# Mutations in a nanobody designed against a Bacillaceae SMI1/KNR4 family protein

The target was an SMI1/KNR4 family protein from Bacillaceae, with the sequence: MIHNGQRDEYIAVIENYTLLSLEEILYTWQTLKELLDGGEFEDFSEIEPIGPVKKEFWWNPRWISIATNGGGDDICIDLDPDEGGKIGKIITFWHDWEQREVIADSLEEWITATISHTDH

The starting nanobody, numbered sequentially along its chain, was: QVQLVESGGGSVQAGGSLRLSCAASGNTFDISAMGWFRQGPGKEREGVASIRTGNGGTYYTDSVKGRFTISQDNAKNTIYLQMNSLKPEDTAMYFCAGALYSRRLTVPPDKYHYWGRGTQVTVSS

Predicted structure:
């Protein structure tokens, strides 16, 4: 199933996500780190980046989940971009799909775009 | 850090219906799939039905297709199992389980990270 292909891609991503509290951000990071350390991501293919996202990680410990759809799909701050990428840019993380897409160059840009769109 | 609590088990005659509920509490936002498993006397625990919490995709084992329906209420972090046309072979302890960031809906029990205590379903002939 393609997560964003059936609707305005940007709207669907925004409308389905809830921001995480600081405690939830830390909890999510710890959860993903434990899964990584336990080998839970060993059987996946290389990711398919759209933008300067390092492709050798299914989940990179320097990606900080800040929003979630409540089903394991997150919006992350990327603190380890590939060449030419901005540190702190915003990317998608799908628990079951290899695409990783840059959707904003900063948290501020992403929040501003989200507010403007929902004001209709 | 996640607790799963099943309810709705009980005794019913063959052909009857039961609805199981599983309420999840705690840090549930990283659960990508939830499912129902069952274990009959002297048998291994087997998957019954599962649901992808993000988009609602479902899976059913062959023996329950057309009779059981899994569903969810995301606002309450609750999943349900509607069991219709129950048969004596459906008698088992039914367990709710949750999987963190799982890529596949049809994963074996050892890939589920959280488990409830179970609820007994007994179907008499």

All structures and outcomes described here were predicted by computation, and none was measured.

## F29Y/S32P/L100V/S102E

In the starting design, which was the first parent, CDR1 residue F29 packed against target L20, E24, Y27 and T68, and S32 against target H95. In CDR3, L100 rested on target T31, and the S102 backbone hydrogen-bonded to H95. With all four replaced, the modelled interface deteriorated sharply. No reliable pose emerged, so the loss could not be assigned to one mutation.

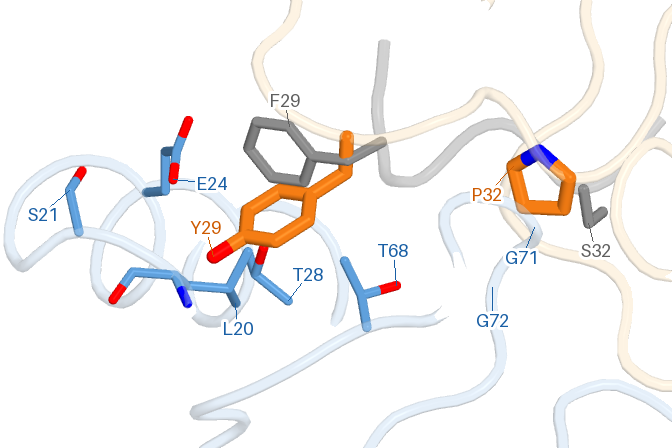
F29Y and S32P laid onto the parent's pose near target L20, E24, T68 and G71, with old side chains gray, new ones orange and target residues blue. Throughout, dashed lines are the polar contacts of just the one model drawn; the discussion ignores those that don't recur across predictions.

## F29I/G54L

This trial exchanged the F29 ring for a branched side chain and enlarged CDR2 residue G54, which grazed target N69 and G71. The modelled interface again deteriorated severely, leaving the binder's placement uncertain. Isoleucine may have filled the ring's site poorly, or leucine may have crowded the target backbone.

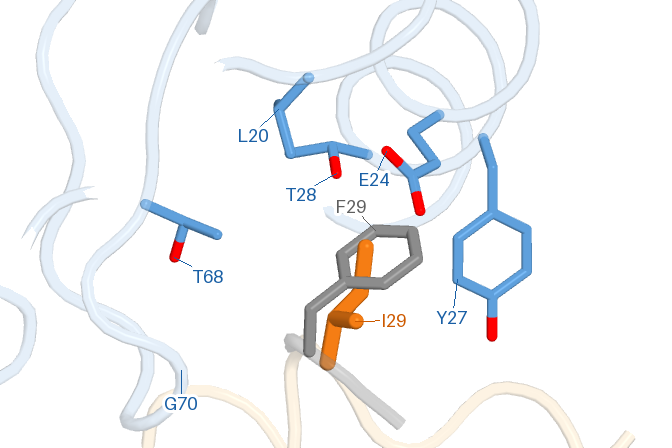
F29I with target L20, E24, Y27 and T68.

## T53S/L100S/R103F/H113I

Binder T53 brushed target G70 and G71, while in CDR3, L100 lay on target T31, R103 on F44, W58 and D96, and H113 on L35. A large deterioration followed, with no dependable model of the complex. Losing the positive charge beside D96 or the nonpolar contact with T31 could have contributed.

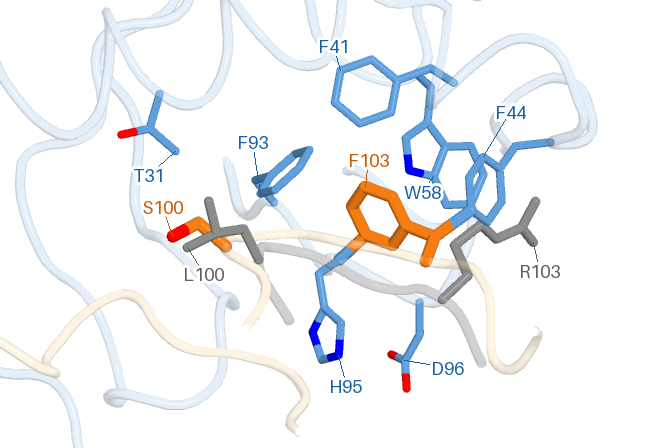
R103F and L100S with target T31, F44, W58 and D96.

## D30N

CDR1 residue D30 packed against and hydrogen-bonded to target T28, but also lay near the like charge of target D74. The modelled interface improved with asparagine, and this variant became the parent. N30 only lightly touched target Y27, T28, T31 and G72, suggesting that relief of charge repulsion outweighed the lost hydrogen bond.

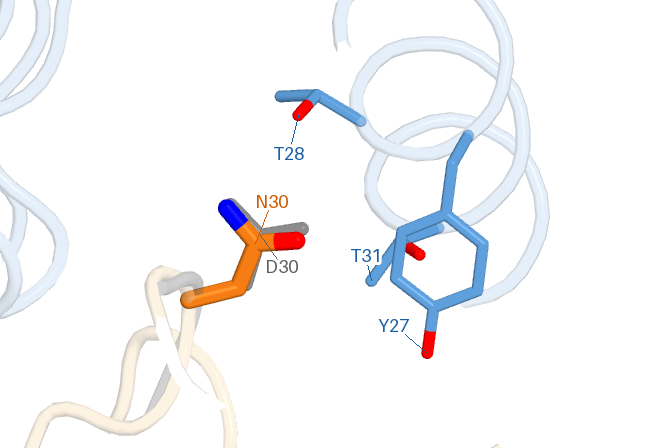
D30N with target Y27, T28 and T31.

## T28D/I31V

The binder's T28 had marginal contact with target G70, and its I31 with the glycine loop G70–G72. Replacing both made the modelled interface deteriorate greatly, and no credible pose remained. Such light contacts explained little, although a new carboxylate may have been unwelcome near this acidic target.

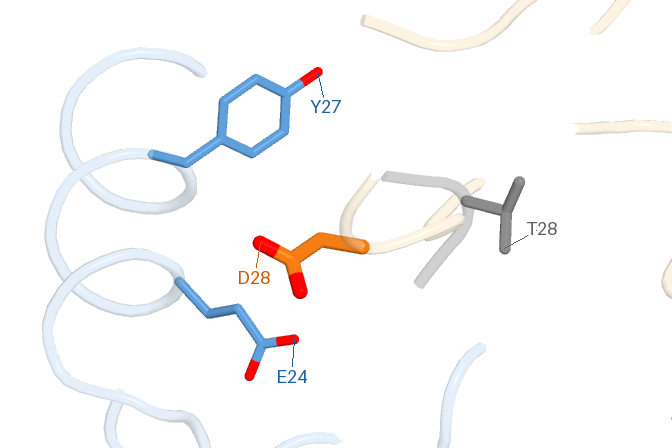
T28D laid onto the parent's pose, with target E24 and Y27.

## N30I

Binder N30, loosely touching target Y27, T28, T31 and G72, was replaced by a nonpolar residue. The modelled interface was essentially unchanged, and the parent was kept. I30 packed against target Y27 while binder F29 lost its contact there, an apparently even trade. Like asparagine, isoleucine placed no negative charge near target D74.

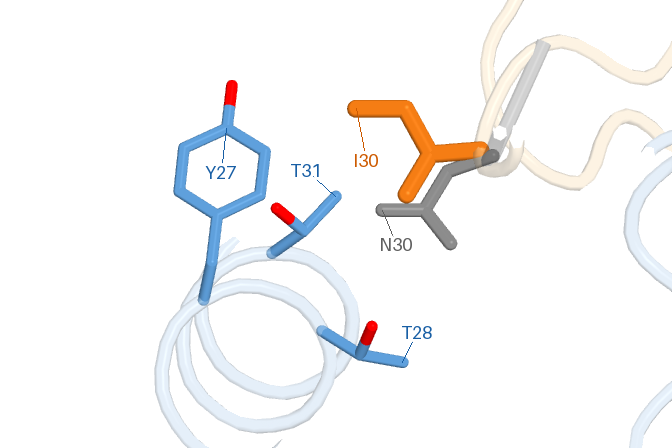
N30I with target Y27, T28 and T31.

## L100V

Binder L100, resting on the helical target residue T31, was shortened to valine. The modelled interface held level, so leucine stayed. V100 packed against target T31 and L35, and binder R103 and R104 gained salt bridges to target D43 without net benefit. Either aliphatic side chain seemed adequate, making L100V an unlikely sole cause of the first trial's result.

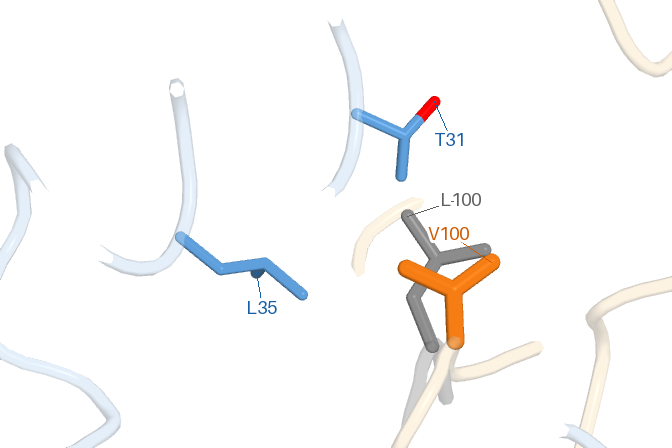
L100V with target T31 and L35.

## F29Y/N30W

A hydroxyl was added to binder F29, which lay against target L20, E24, Y27 and T68, and the lightly engaged N30 became tryptophan. The modelled interface deteriorated drastically and had no trustworthy pose. Either the hydroxyl or the bulky indole may have lacked room beside the target helix.

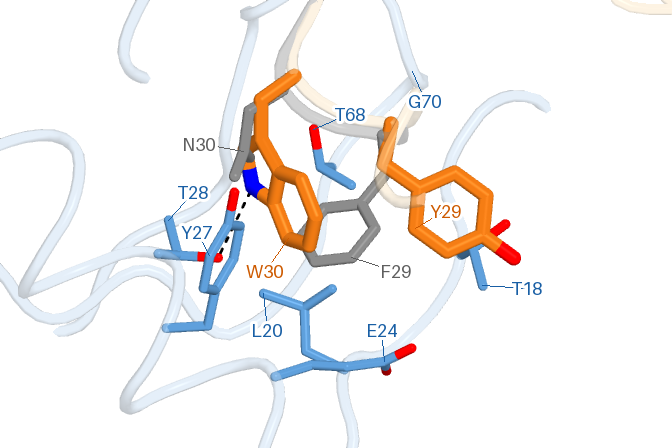
F29Y and N30W with target L20, E24, Y27, T28 and T68.

## T28N/T53D/R103K/Y114N

Binder T28 and T53 skimmed the target's glycine loop, and Y114 hydrogen-bonded to target Y27. In this parent, R103 packed against target W58 and D96, hydrogen-bonded to the D43 backbone and formed a salt bridge with E98. Together, the mutations caused a large deterioration of the modelled interface.

K103 kept the packing and salt bridge, adding contact with target F44 and a hydrogen bond to S45, while binder R104 paired with target D43. D53 still grazed the loop, but N28 and N114 made no persistent contact, and binder R52 lost its hydrogen bond to target H95. The lost bonds to Y27 and H95 may have outweighed the gains.

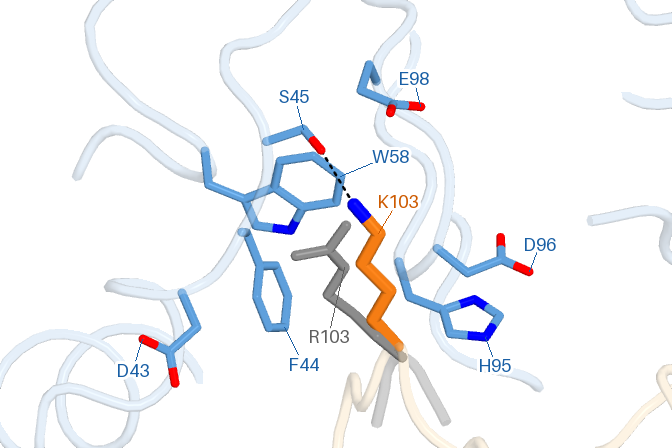
R103K with target D43, F44, S45, W58, D96 and E98.

## S32F

The small CDR1 residue S32 sat against target H95. Phenylalanine alone was enough to make the modelled interface deteriorate sharply, with no reliable pose. The space beside H95 was probably too narrow for a ring, and the earlier proline may likewise have fitted poorly.

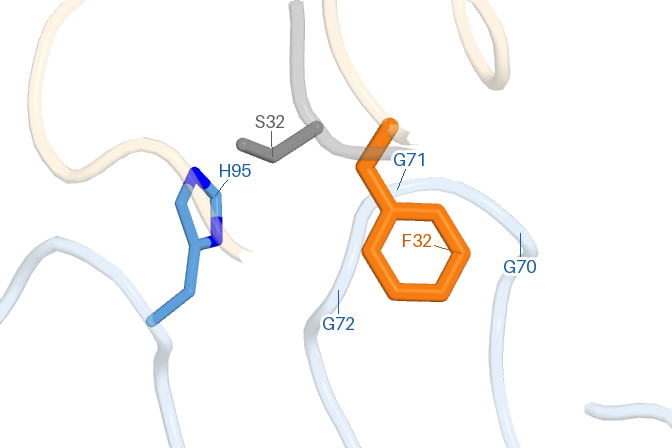
S32F with target G70, G71, G72 and H95.

## F29S/Y101T

This trial replaced two aromatic residues with small polar ones. Binder F29 covered target L20, E24, Y27 and T68, while Y101 packed against L32, L35, G72, D74, F93 and H95 and hydrogen-bonded to D74. The deterioration was severe, and the complex could not be modelled with confidence. Serine and threonine were probably too short to fill these sites, though their effects were not separated.

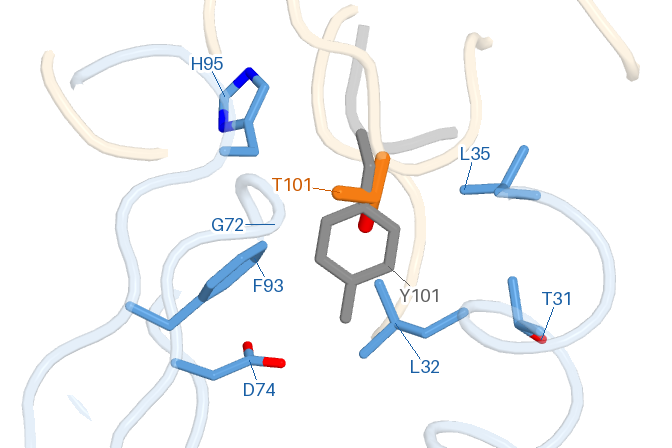
Y101T with target L32, L35, D74, F93 and H95.

## L100D/Y114W

In the parent's CDR3, L100 contacted target T31 and Y114 hydrogen-bonded to target Y27. Here the modelled interface deteriorated greatly, leaving no convincing pose. Aspartate may have been costly to bury against the helix, and tryptophan lacked the hydroxyl available to tyrosine.

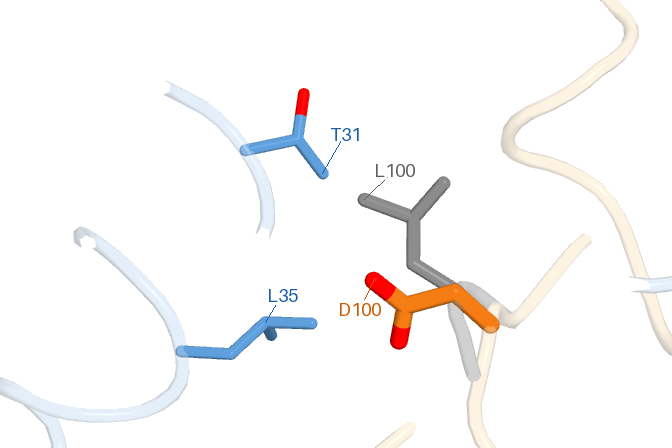
L100D laid onto the parent's pose, with target T31 and L35.

## L100R

A positive charge was introduced at binder L100, next to target T31. The modelled interface deteriorated, though less than in the preceding trial. R100 kept the T31 contact and formed a salt bridge with target E34, but binder Q1 lost a backbone hydrogen bond to target Y27. Given the results with valine, serine and aspartate, the site seemed to prefer an aliphatic residue, even over one offering an ion pair.

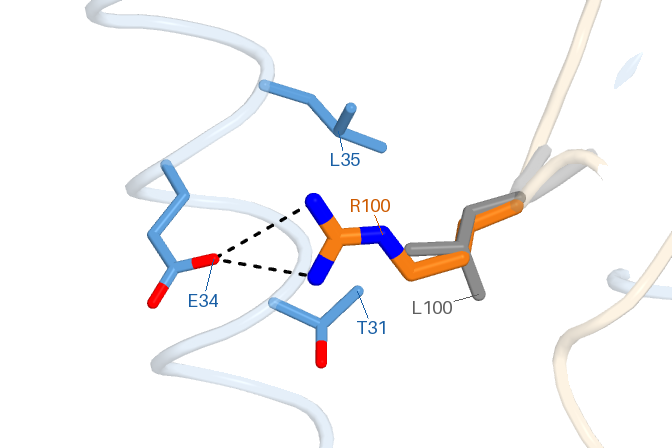
L100R with target T31, E34 and L35.

## R52Y/S102L

CDR2 residue R52 hydrogen-bonded to target H95 and formed a salt bridge with D96, while binder S102 now touched H95 only faintly. The modelled interface improved, and both mutations passed into the new parent. Y52 packed against H95, and the L102 backbone hydrogen-bonded to it, as S102 had at the start. Closer engagement of this histidine plausibly compensated for the lost salt bridge, but neither mutation was tested alone.

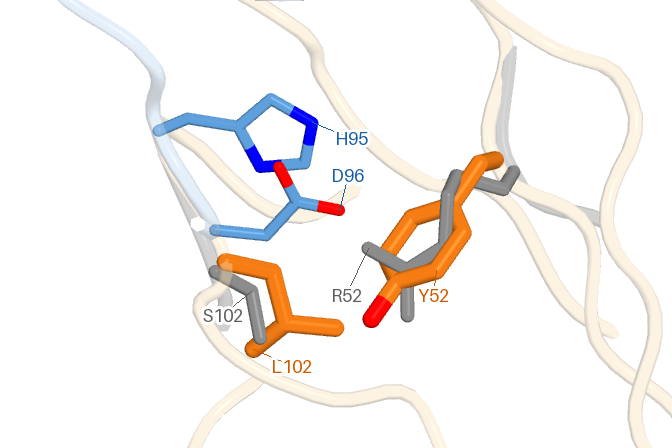
R52Y and S102L with target H95 and D96.

## N55S/V107I/P108A/D110E

CDR2 residue N55 grazed target D96, whereas V107, P108 and D110 in CDR3 had no lasting target contact. The combination improved the modelled interface and was retained. None of the new residues held a contact, although binder Y114 regained its hydrogen bond to target Y27. The contacts did not explain the gain well, and an indirect change in loop shape was one possibility.

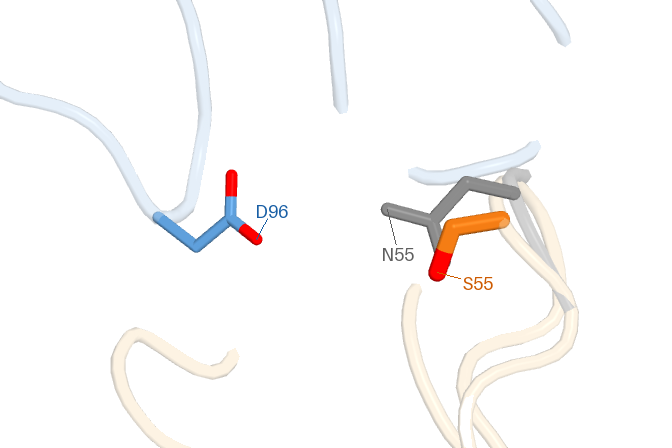
N55S with target D96.

## The final design and the target's preferences

The best design carried D30N/R52Y/N55S/S102L/V107I/P108A/D110E. Its modelled interface was greatly improved over the start and was predicted with confidence. Its sequence was: QVQLVESGGGSVQAGGSLRLSCAASGNTFNISAMGWFRQGPGKEREGVASIYTGSGGTYYTDSVKGRFTISQDNAKNTIYLQMNSLKPEDTAMYFCAGALYLRRLTIAPEKYHYWGRGTQVTVSS

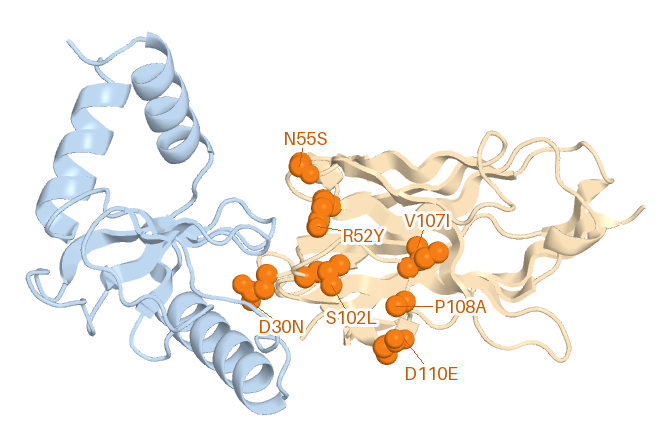
The final complex, with the target pale blue, the binder pale orange and side chains differing from the start as orange spheres.

The predictions favored keeping two aromatic anchors on the binder: F29 against target L20, E24, Y27 and T68, and Y101 among T31, L32, L35, G72 and F93, with a hydrogen bond to D74. Every variant altering either deteriorated sharply, although all carried other mutations.

Along the target helix, the models favored a neutral residue at binder position 30, where the final asparagine hydrogen-bonded to target T28, and leucine or valine at position 100. Binder N27 and Y114 engaged target Y27, and H113 rested on L35. Around target H95, the favored arrangement was a small residue at binder position 32 together with Y52 and L102. Binder R103 packed against target W58 and hydrogen-bonded to the backbone of E42 and D43.

The predictions argued against negative charge at binder position 30, bulk at 32 and charge at 100. Additional salt bridges did not by themselves improve the modelled interface, which appeared to depend more on well-fitted aromatic and aliphatic side chains supported by hydrogen bonds.